A binder for this site on dihydrofolate reductase, from an unclassified Geobacter, has to satisfy several kinds of chemistry at once. Nonpolar side chains lie among arginines and exposed backbone groups, and covering the first risks burying the others without partners. Here a 64-residue minibinder meets that surface with two helices and a C-terminal loop. All structures and binding effects described below are computed predictions, not measurements.

Target sequence: MTDQDMPIRIIAAMTGEGVIGAGNKLPWHIPAELQLFRQLTLGGTVIMGRRTFQSIGRPLPGRHNIVLSSTVPVLEGAQTARSFGEALDKGRQAQRPIFIIGGVQLFREALPIADGMYISLIHHPYPGDVYFPPFDQERWRLEKEQPFEQFTLRSYVRIR

Starting binder: MPSSKLKKFLEKIYFKLRDRLSELYKKMMKNGGKGEAKKEYEEFDKFIEAFEEFLAKNFGLYLP

Folding the sequences together gives this model.
Amino acid sequence: MTDQDMPIRIIAAMTGEGVIGAGNKLPWHIPAELQLFRQLTLGGTVIMGRRTFQSIGRPLPGRHNIVLSSTVPVLEGAQTARSFGEALDKGRQAQRPIFIIGGVQLFREALPIADGMYISLIHHPYPGDVYFPPFDQERWRLEKEQPFEQFTLRSYVRIR
Amino acid sequence: MPSSKLKKFLEKIYFKLRDRLSELYKKMMKNGGKGEAKKEYEEFDKFIEAFEEFLAKNFGLYLP
């Protein structure tokens, strides 16, 4: 088994308009969506930006945490990386599925190379000012939809 | 069997505690990741871990 066999997936929650944030936090609190996020990522590697890490406030338990930071502000329980490429190299060494969990700039960098996406489509149209990056939907096949009370999980795989 | 109302109330409290943790993390980092701000963060984080364990064991809530 090679490091090319470990999948790289984007995982994000957004409204129908693509809202992923309002200021520096999510505009919603949906416990079932957080539980799903945990179920999908537990035991894997999570890669995130510094602001996303600040919003979470600590390393996510039971996962290999990698935070993009050009300085040493990230503390115990998480590795730092100075670039997306370095973060991927560190993630691949762990030999676990890799999840890109935000923010916007990391999603932009991941979209050209990710093997799949897990998108929680939030039913209520929460307003916000941070949006998921545009992407070419023709390059992604919807493989599965799972409805929940407040959101629908869409699982995508990359075409090609 | 815990009540649905109690579960929802505890979920609301949990999110307020996580917002507080994020604030304490930011405060700690403004103080160079040390001192009393660090101790305050670490104590609160330990409290949240215990609360998460309580939620998981008593309500089946496995939050991040």

Each mutant is made from the current lead, initially the starting binder, and compared with it. Mutated residues always belong to the binder, and the residues they touch belong to the target.

The first mutant has alanine in place of Tyr41 and aspartate in place of Glu52, both in the second helix. Tyr41 lies against Gly57 and hydrogen-bonds to its backbone, while Glu52 forms a salt bridge with Arg58. The mutant scores below the lead and yields no reliable bound model. Alanine cannot make that hydrogen bond and aspartate has less reach, so either could be responsible.

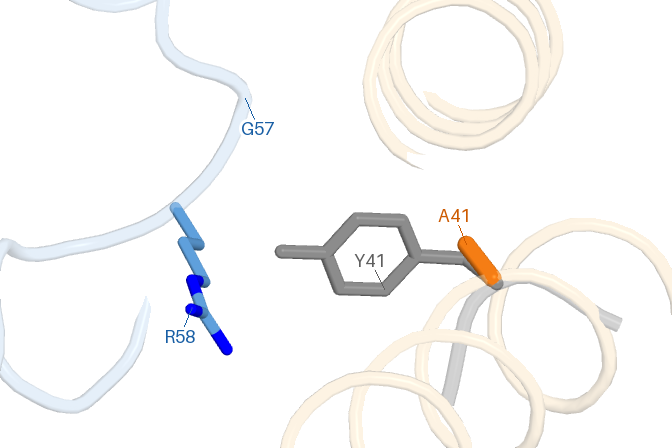
Alanine in place of Tyr41 near Gly57 and Arg58, overlaid on the lead's pose, with the old side chain gray, the new one orange and target residues blue. The close-ups each come from a single predicted structure, whose polar contacts are dashed; a bond that most other predictions lack is treated as absent in the text.

Aspartate in place of Glu52 is next paired with leucine in place of Arg18, a first-helix residue that hydrogen-bonds to the backbone of Ile56 and sits near the like-charged Arg58. The pair is predicted to impair binding, and its placement is uncertain. Removing a possible repulsion may not repay the lost hydrogen bond, though the shared aspartate is equally suspect.

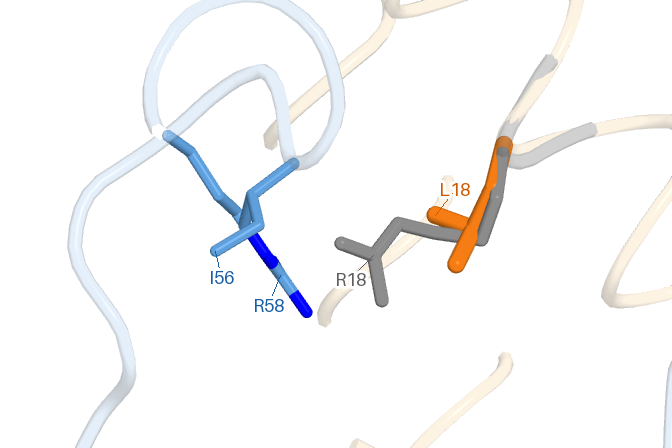
Leucine in place of Arg18, overlaid on the lead's pose beside Ile56 and Arg58.

Another mutant combines leucine in place of Glu11, proline in place of Glu52 and glycine in place of Pro64. Glu11 rests on Pro31, Glu52 pairs with Arg58, and the terminal Pro64 touches Leu34 and makes a backbone hydrogen bond to Arg63. It scores below the lead, with no dependable pose. Proline could disrupt the helix and glycine loosen the tail, but the effects cannot be separated.

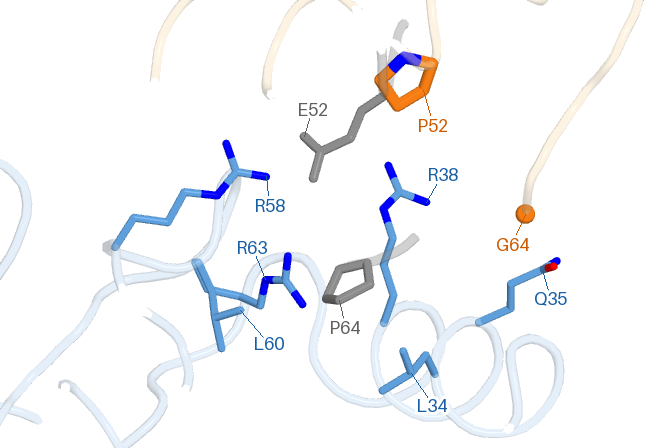
Glycine in place of Pro64 and proline in place of Glu52, overlaid on the lead's pose near Leu34, Arg58 and Arg63.

Asparagine in place of Tyr25 removes a first-helix ring that lies across Phe53, Gln54 and Gly57. The mutant scores about level with the lead and is not kept. Asparagine touches the same residues and adds a hydrogen bond to the Gly57 backbone, while neighboring binder residues pick up contacts. These gains may offset the smaller surface.

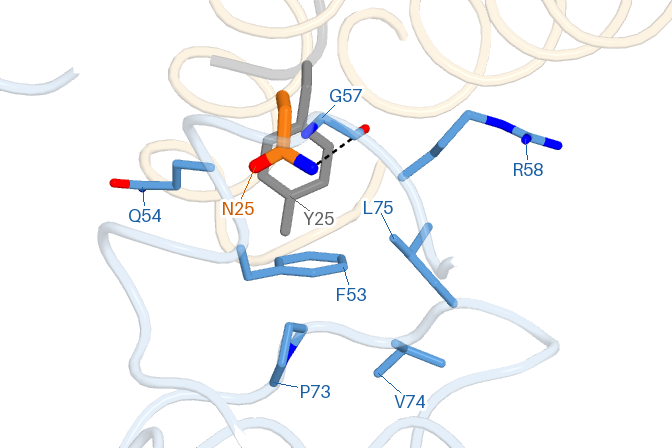
Asparagine in place of Tyr25, with Phe53, Gln54 and Gly57.

In the loop, glutamine in place of Tyr62 changes the side chain resting against Arg38. This is predicted to improve binding greatly, and the mutant becomes the current lead. Glutamine still touches Arg38, and the backbone hydrogen bond from Pro64 to Arg63 disappears, so the contacts do not explain the gain. Perhaps a less bulky residue lets the loop settle more easily.

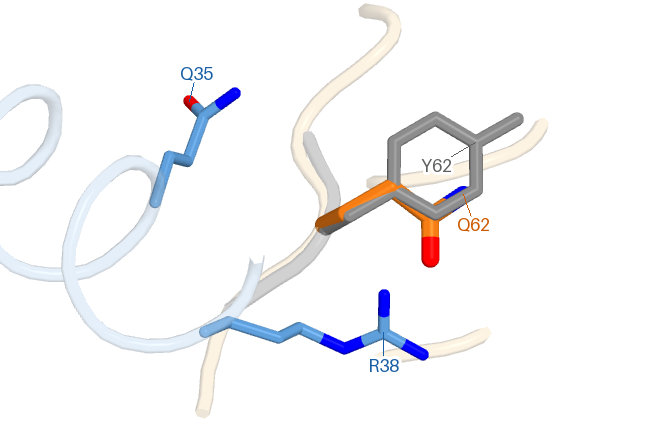
Glutamine in place of Tyr62, beside Gln35 and Arg38.

Tyrosine in place of Met28, glutamate in place of Asp45 and leucine in place of Gly60 are then tried together. Met28 touches Val74 and Leu75, Asp45 pairs with Arg58, and Gly60 only grazes Gln35. The result scores far below the lead. Glu45 keeps the salt bridge and the binder's new leucine adds little, but Tyr28 misses Val74 and Arg18 loses its hydrogen bond to Ile56. The first helix may be sitting less well.

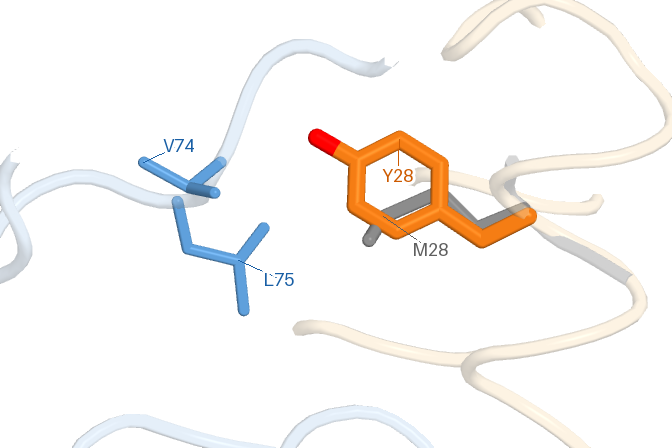
Tyrosine in place of Met28, with Val74 and Leu75.

The next mutant carries proline in place of Phe15, tyrosine in place of Glu52 and arginine in place of Leu63. Phe15 covers His29, Pro31 and Leu34, Glu52 pairs with Arg58, and Leu63 touches Pro31. Predicted binding is severely impaired, and no trustworthy complex emerges. Each change is a plausible cause: a proline within a helix, a lost salt bridge, and a charge beside a nonpolar patch.

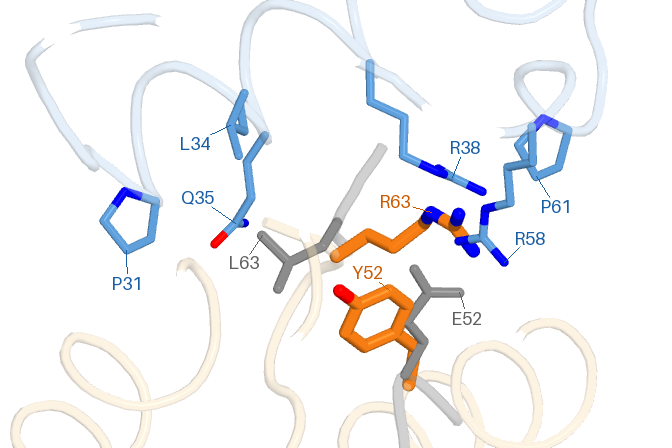
Arginine in place of Leu63 and tyrosine in place of Glu52, overlaid on the lead's pose near Pro31, Leu34 and Arg58.

Glycine in place of Tyr25 comes with glutamate in place of Asp45 and aspartate in place of Glu52. The tyrosine now spans Phe53, Gln54, Gly57 and Leu75, and both acids engage Arg58. This mutant scores far below the lead, without a well-defined pose. Unlike asparagine, glycine offers no side chain and tends to destabilize helices, although the altered reach of the acids could also matter.

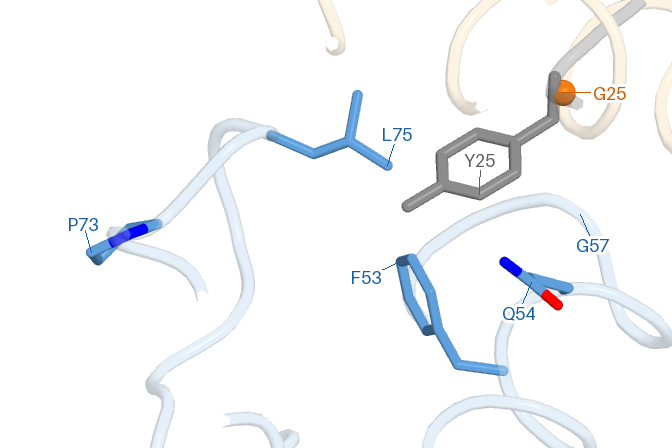
Glycine in place of Tyr25, with Phe53, Gln54, Gly57 and Leu75.

Glutamate in place of Phe15, glutamate in place of Asp45 and phenylalanine in place of Pro64 alter both residues that touch Leu34, along with a partner of Arg58. The combination is predicted to impair binding greatly. Glu15 retains only His29, and Phe64 shifts toward Ile56, Arg58, Leu60 and Pro61, with a backbone hydrogen bond to Arg38. Glu45 keeps its salt bridge and Glu49 adds another, so poorer coverage of Pro31 and Leu34 is a likely cost.

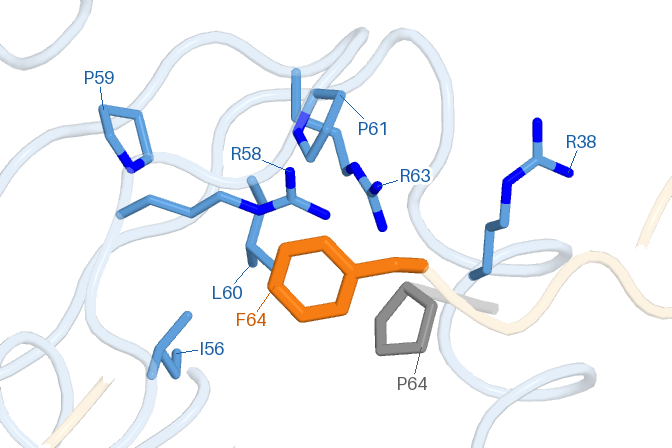
Phenylalanine in place of Pro64, among Arg38, Ile56, Arg58, Leu60 and Pro61.

Tyrosine in place of Met28, the residue against Val74 and Leu75, is now tested alone. It scores far below the lead. The ring again reaches Leu75 but not Val74, suggesting that flexible methionine fits this spot better than a rigid aromatic. This mutation could by itself account for the earlier result with Tyr28.

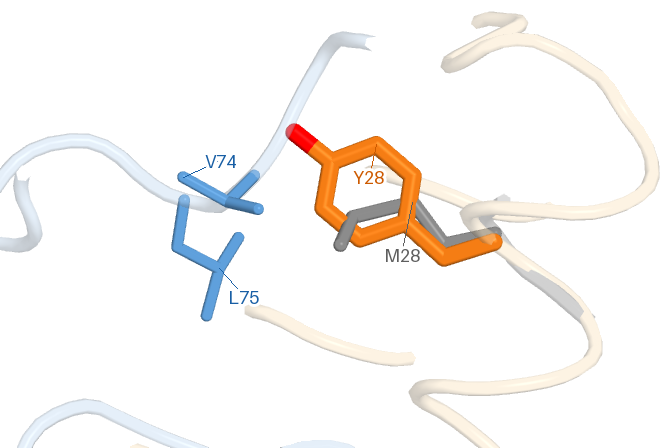
Tyrosine in place of Met28 as a single mutation, beside Val74 and Leu75.

Glutamate in place of Met29 is combined with lysine in place of Glu42. Met29, in the first helix, touches Val74, while Glu42 has no lasting contact. The mutant scores above the lead and replaces it. Glu29 forms a salt bridge with Arg50 and a hydrogen bond to Gln54, and Tyr25 takes up the Val74 contact. Lys42 finds no steady partner, so the glutamate is the likelier contributor, though neither is tested alone.

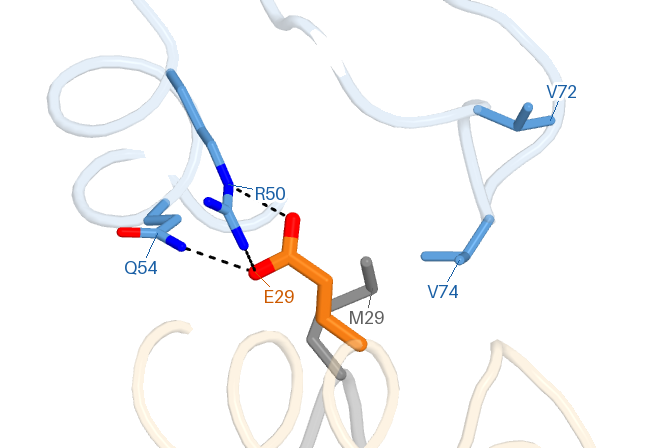
Glutamate in place of Met29, with Arg50, Gln54 and Val74.

Along the first helix come threonine in place of Glu11, histidine in place of Arg18 and leucine in place of Glu29. The old residues touch Pro31, the Ile56 backbone, and Arg50 and Gln54, respectively. A large impairment of binding is predicted, and the binder cannot be placed with confidence. Leucine cannot pair with Arg50 and histidine may fall short of Ile56, but the blame cannot be assigned.

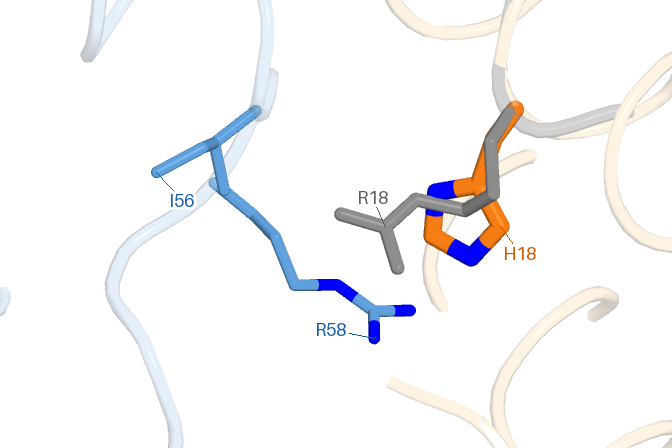
Histidine in place of Arg18, overlaid on the lead's pose near Ile56 and Arg58.

The following mutant has phenylalanine in place of Ile48, proline in place of Gln62 and leucine in place of Pro64. Ile48, in the second helix, just brushes Arg58, and Gln62 rests on Arg38. Pro64 touches Leu34 and has regained its backbone hydrogen bond to Arg63. The set is predicted to improve binding and is carried forward as the current lead.

Phe48 now lies against Arg58, Pro62 stays on Arg38, and Leu64 keeps the hydrogen bond while reaching Leu34, Phe37 and Leu60. Elsewhere, Lys42 pairs with Glu76, Glu49 pairs with Arg58, and the Gly60 backbone bonds to Gln35, although Tyr25 slips off Val74 and Met28 off Leu75. Fuller nonpolar packing and a stiffer loop may both contribute.

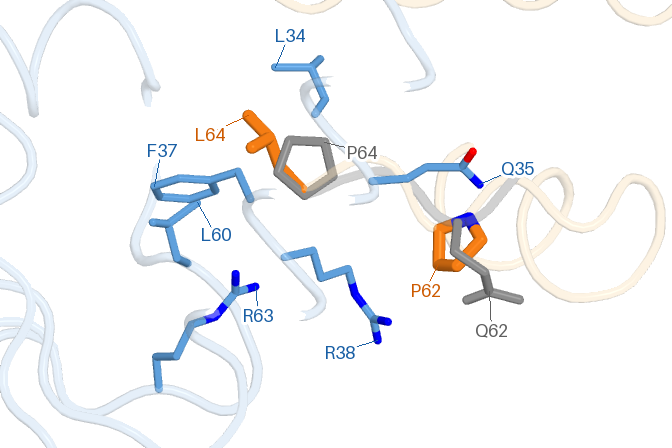
Leucine in place of Pro64 and proline in place of Gln62, with Leu34, Phe37, Arg38 and Leu60.

Next are glutamine in place of Asp19, alanine in place of Lys30 and threonine in place of Leu63. Asp19 forms a salt bridge with Lys25, Lys30 has no steady partner, and Leu63 now covers Pro31, Leu34 and Gln35. The mutant scores below the lead. Gln19 hardly meets Lys25, and Thr63 only skims Leu34 and Arg38. Phe15 also leaves Pro31 and Leu34, and Arg18 loses its hydrogen bond, suggesting that this end of the interface loosens.

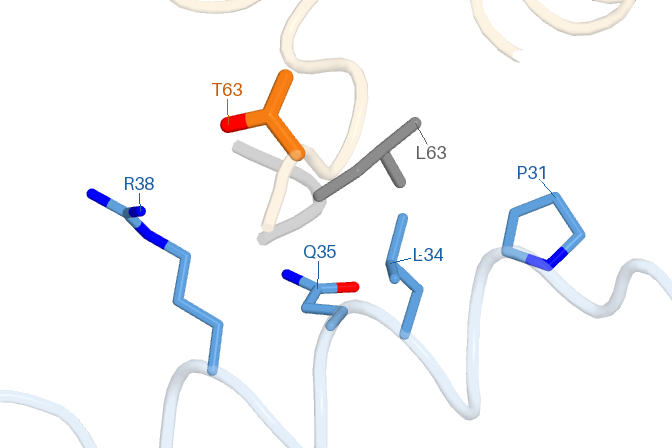
Threonine in place of Leu63, near Pro31, Leu34, Gln35 and Arg38.

Arginine in place of Lys7 changes a first-helix residue with no persistent target contact. Predicted binding is essentially unchanged, and the lead stays. The arginine finds no partner either. Lys42 loses its salt bridge to Glu76 while Met28 and Tyr41 gain contact with Leu75, apparently with little net effect.

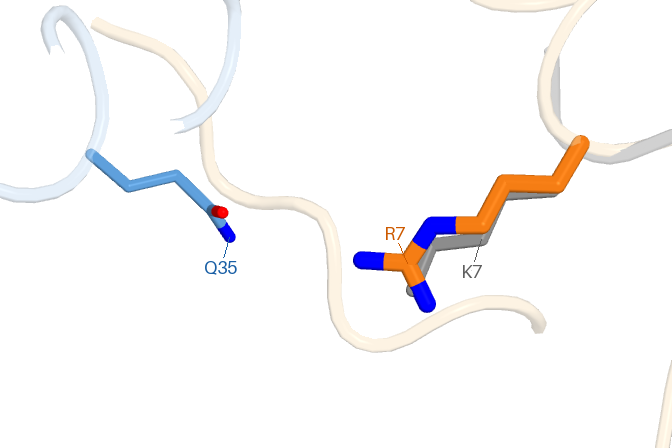
Arginine in place of Lys7, with Gln35.

Glutamate in place of Tyr41 exchanges the side chain that hydrogen-bonds to the Gly57 backbone. It scores far below the lead. Glu41 makes only glancing contact with Gly57, and the Lys42 salt bridge also goes. A hydroxyl held out on a ring probably suits this backbone site in a way that a shorter, charged side chain cannot, which also fits the earlier mutant containing Ala41.

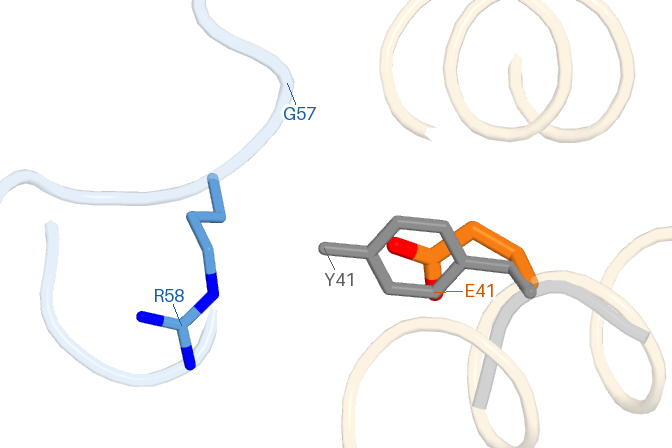
Glutamate in place of Tyr41, beside Gly57 and Arg58.

Glutamate in place of Leu6, phenylalanine in place of Glu11 and valine in place of Phe15 rework the start of the first helix. Leu6 has no regular contact, Glu11 touches Pro31, and Phe15 covers His29, Pro31 and Leu34. The mutant scores on a par with the lead and is not adopted. Glu6 stays clear of the target and Val15 keeps only His29, but Phe11 takes over the whole patch. A ring one helical turn away appears able to do the same job.

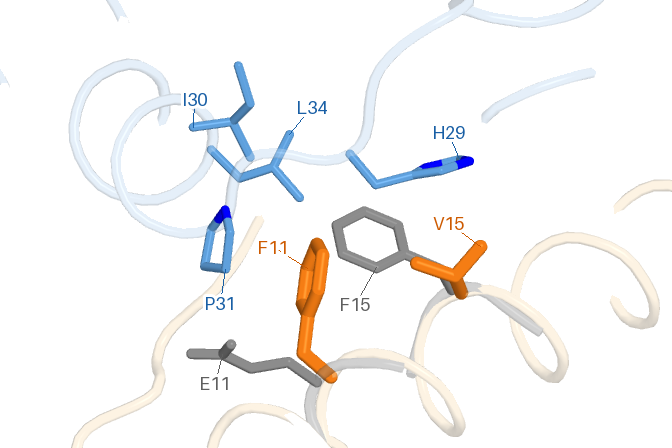
Phenylalanine in place of Glu11 and valine in place of Phe15, against His29, Pro31 and Leu34.

Threonine in place of Leu63, on its own, tests the loop's contact with Pro31, Leu34 and Gln35. It is predicted to impair binding. Thr63 again makes only marginal contact, Pro62 moves from Arg38 toward Pro31 and Gln35, and Gly60 loses its hydrogen bond. Leucine's larger nonpolar side chain probably both covers the patch and positions the loop.

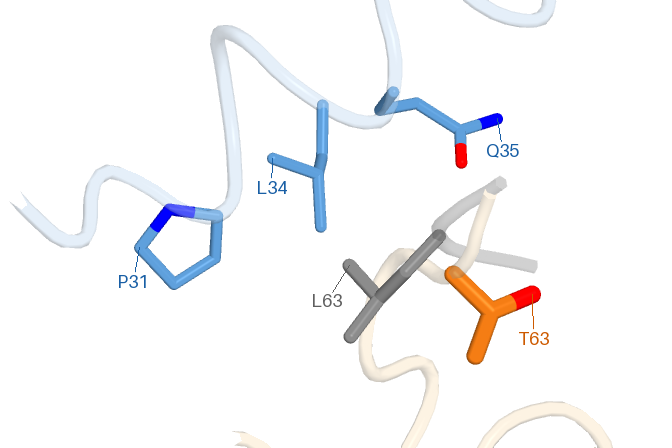
Threonine in place of Leu63 as a single mutation, with Pro31, Leu34 and Gln35.

Glutamate in place of Lys12 reverses a first-helix charge that has no stable target partner. The mutant scores much the same as the lead, which is retained. Glu12 does not engage the target either, and the Lys42 salt bridge again drops out without an evident net cost.

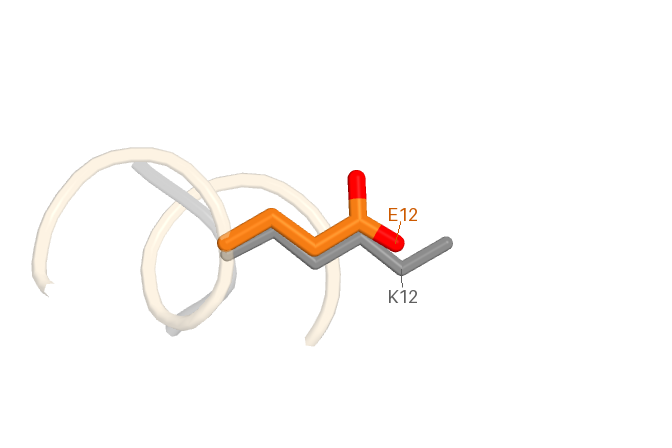
Glutamate in place of Lys12, with no target residue close enough to draw.

The best design overall is therefore the lead carrying Glu29, Lys42, Phe48, Pro62 and Leu64. It scores far above the starting binder, and its interface is predicted with confidence.

Final binder: MPSSKLKKFLEKIYFKLRDRLSELYKKMEKNGGKGEAKKEYKEFDKFFEAFEEFLAKNFGLPLL

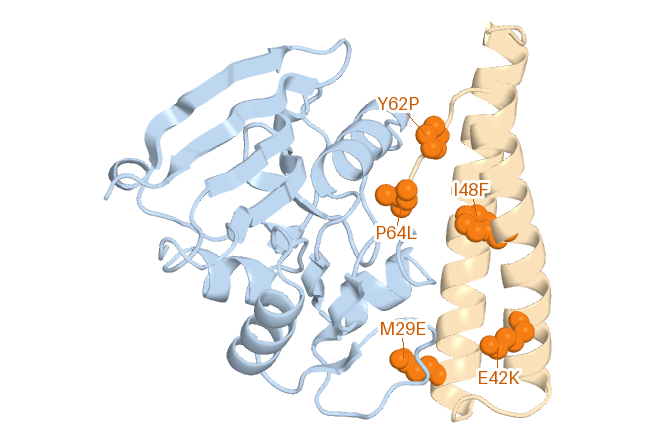
The final complex, with the target pale blue, the binder pale orange and side chains that differ from the start shown as orange spheres.

The predictions favor a binder that covers the target's Pro31 and Leu34 with nonpolar side chains: an aromatic ring at binder position 15 or 11, leucine at 63, and a leucine at 64 that extends to Phe37 and Leu60. Against the target's Arg38, glutamine or proline at 62 is preferred to tyrosine. Along the target's stretch from Gln54 to Gly57, the favored designs supply backbone hydrogen bonds from Arg18, Ser22 and Tyr41, with the clearest evidence for Tyr41. Position 25 accepts tyrosine or asparagine, and position 28 favors methionine beside the target's Val74.

The target's basic residues are met by binder acids: Asp19 for Lys25, Glu29 for Arg50, and Asp45, Glu49 and Glu52 for Arg58, with Phe48 alongside. Every mutant that replaces Glu52 loses a reliable pose, though all carry other changes. The predictions argue against tyrosine at 28, glutamate at 41 and threonine at 63, and, less directly, against proline or glycine within the helices. The changes tried at positions 7 and 12, away from the interface, make little predicted difference.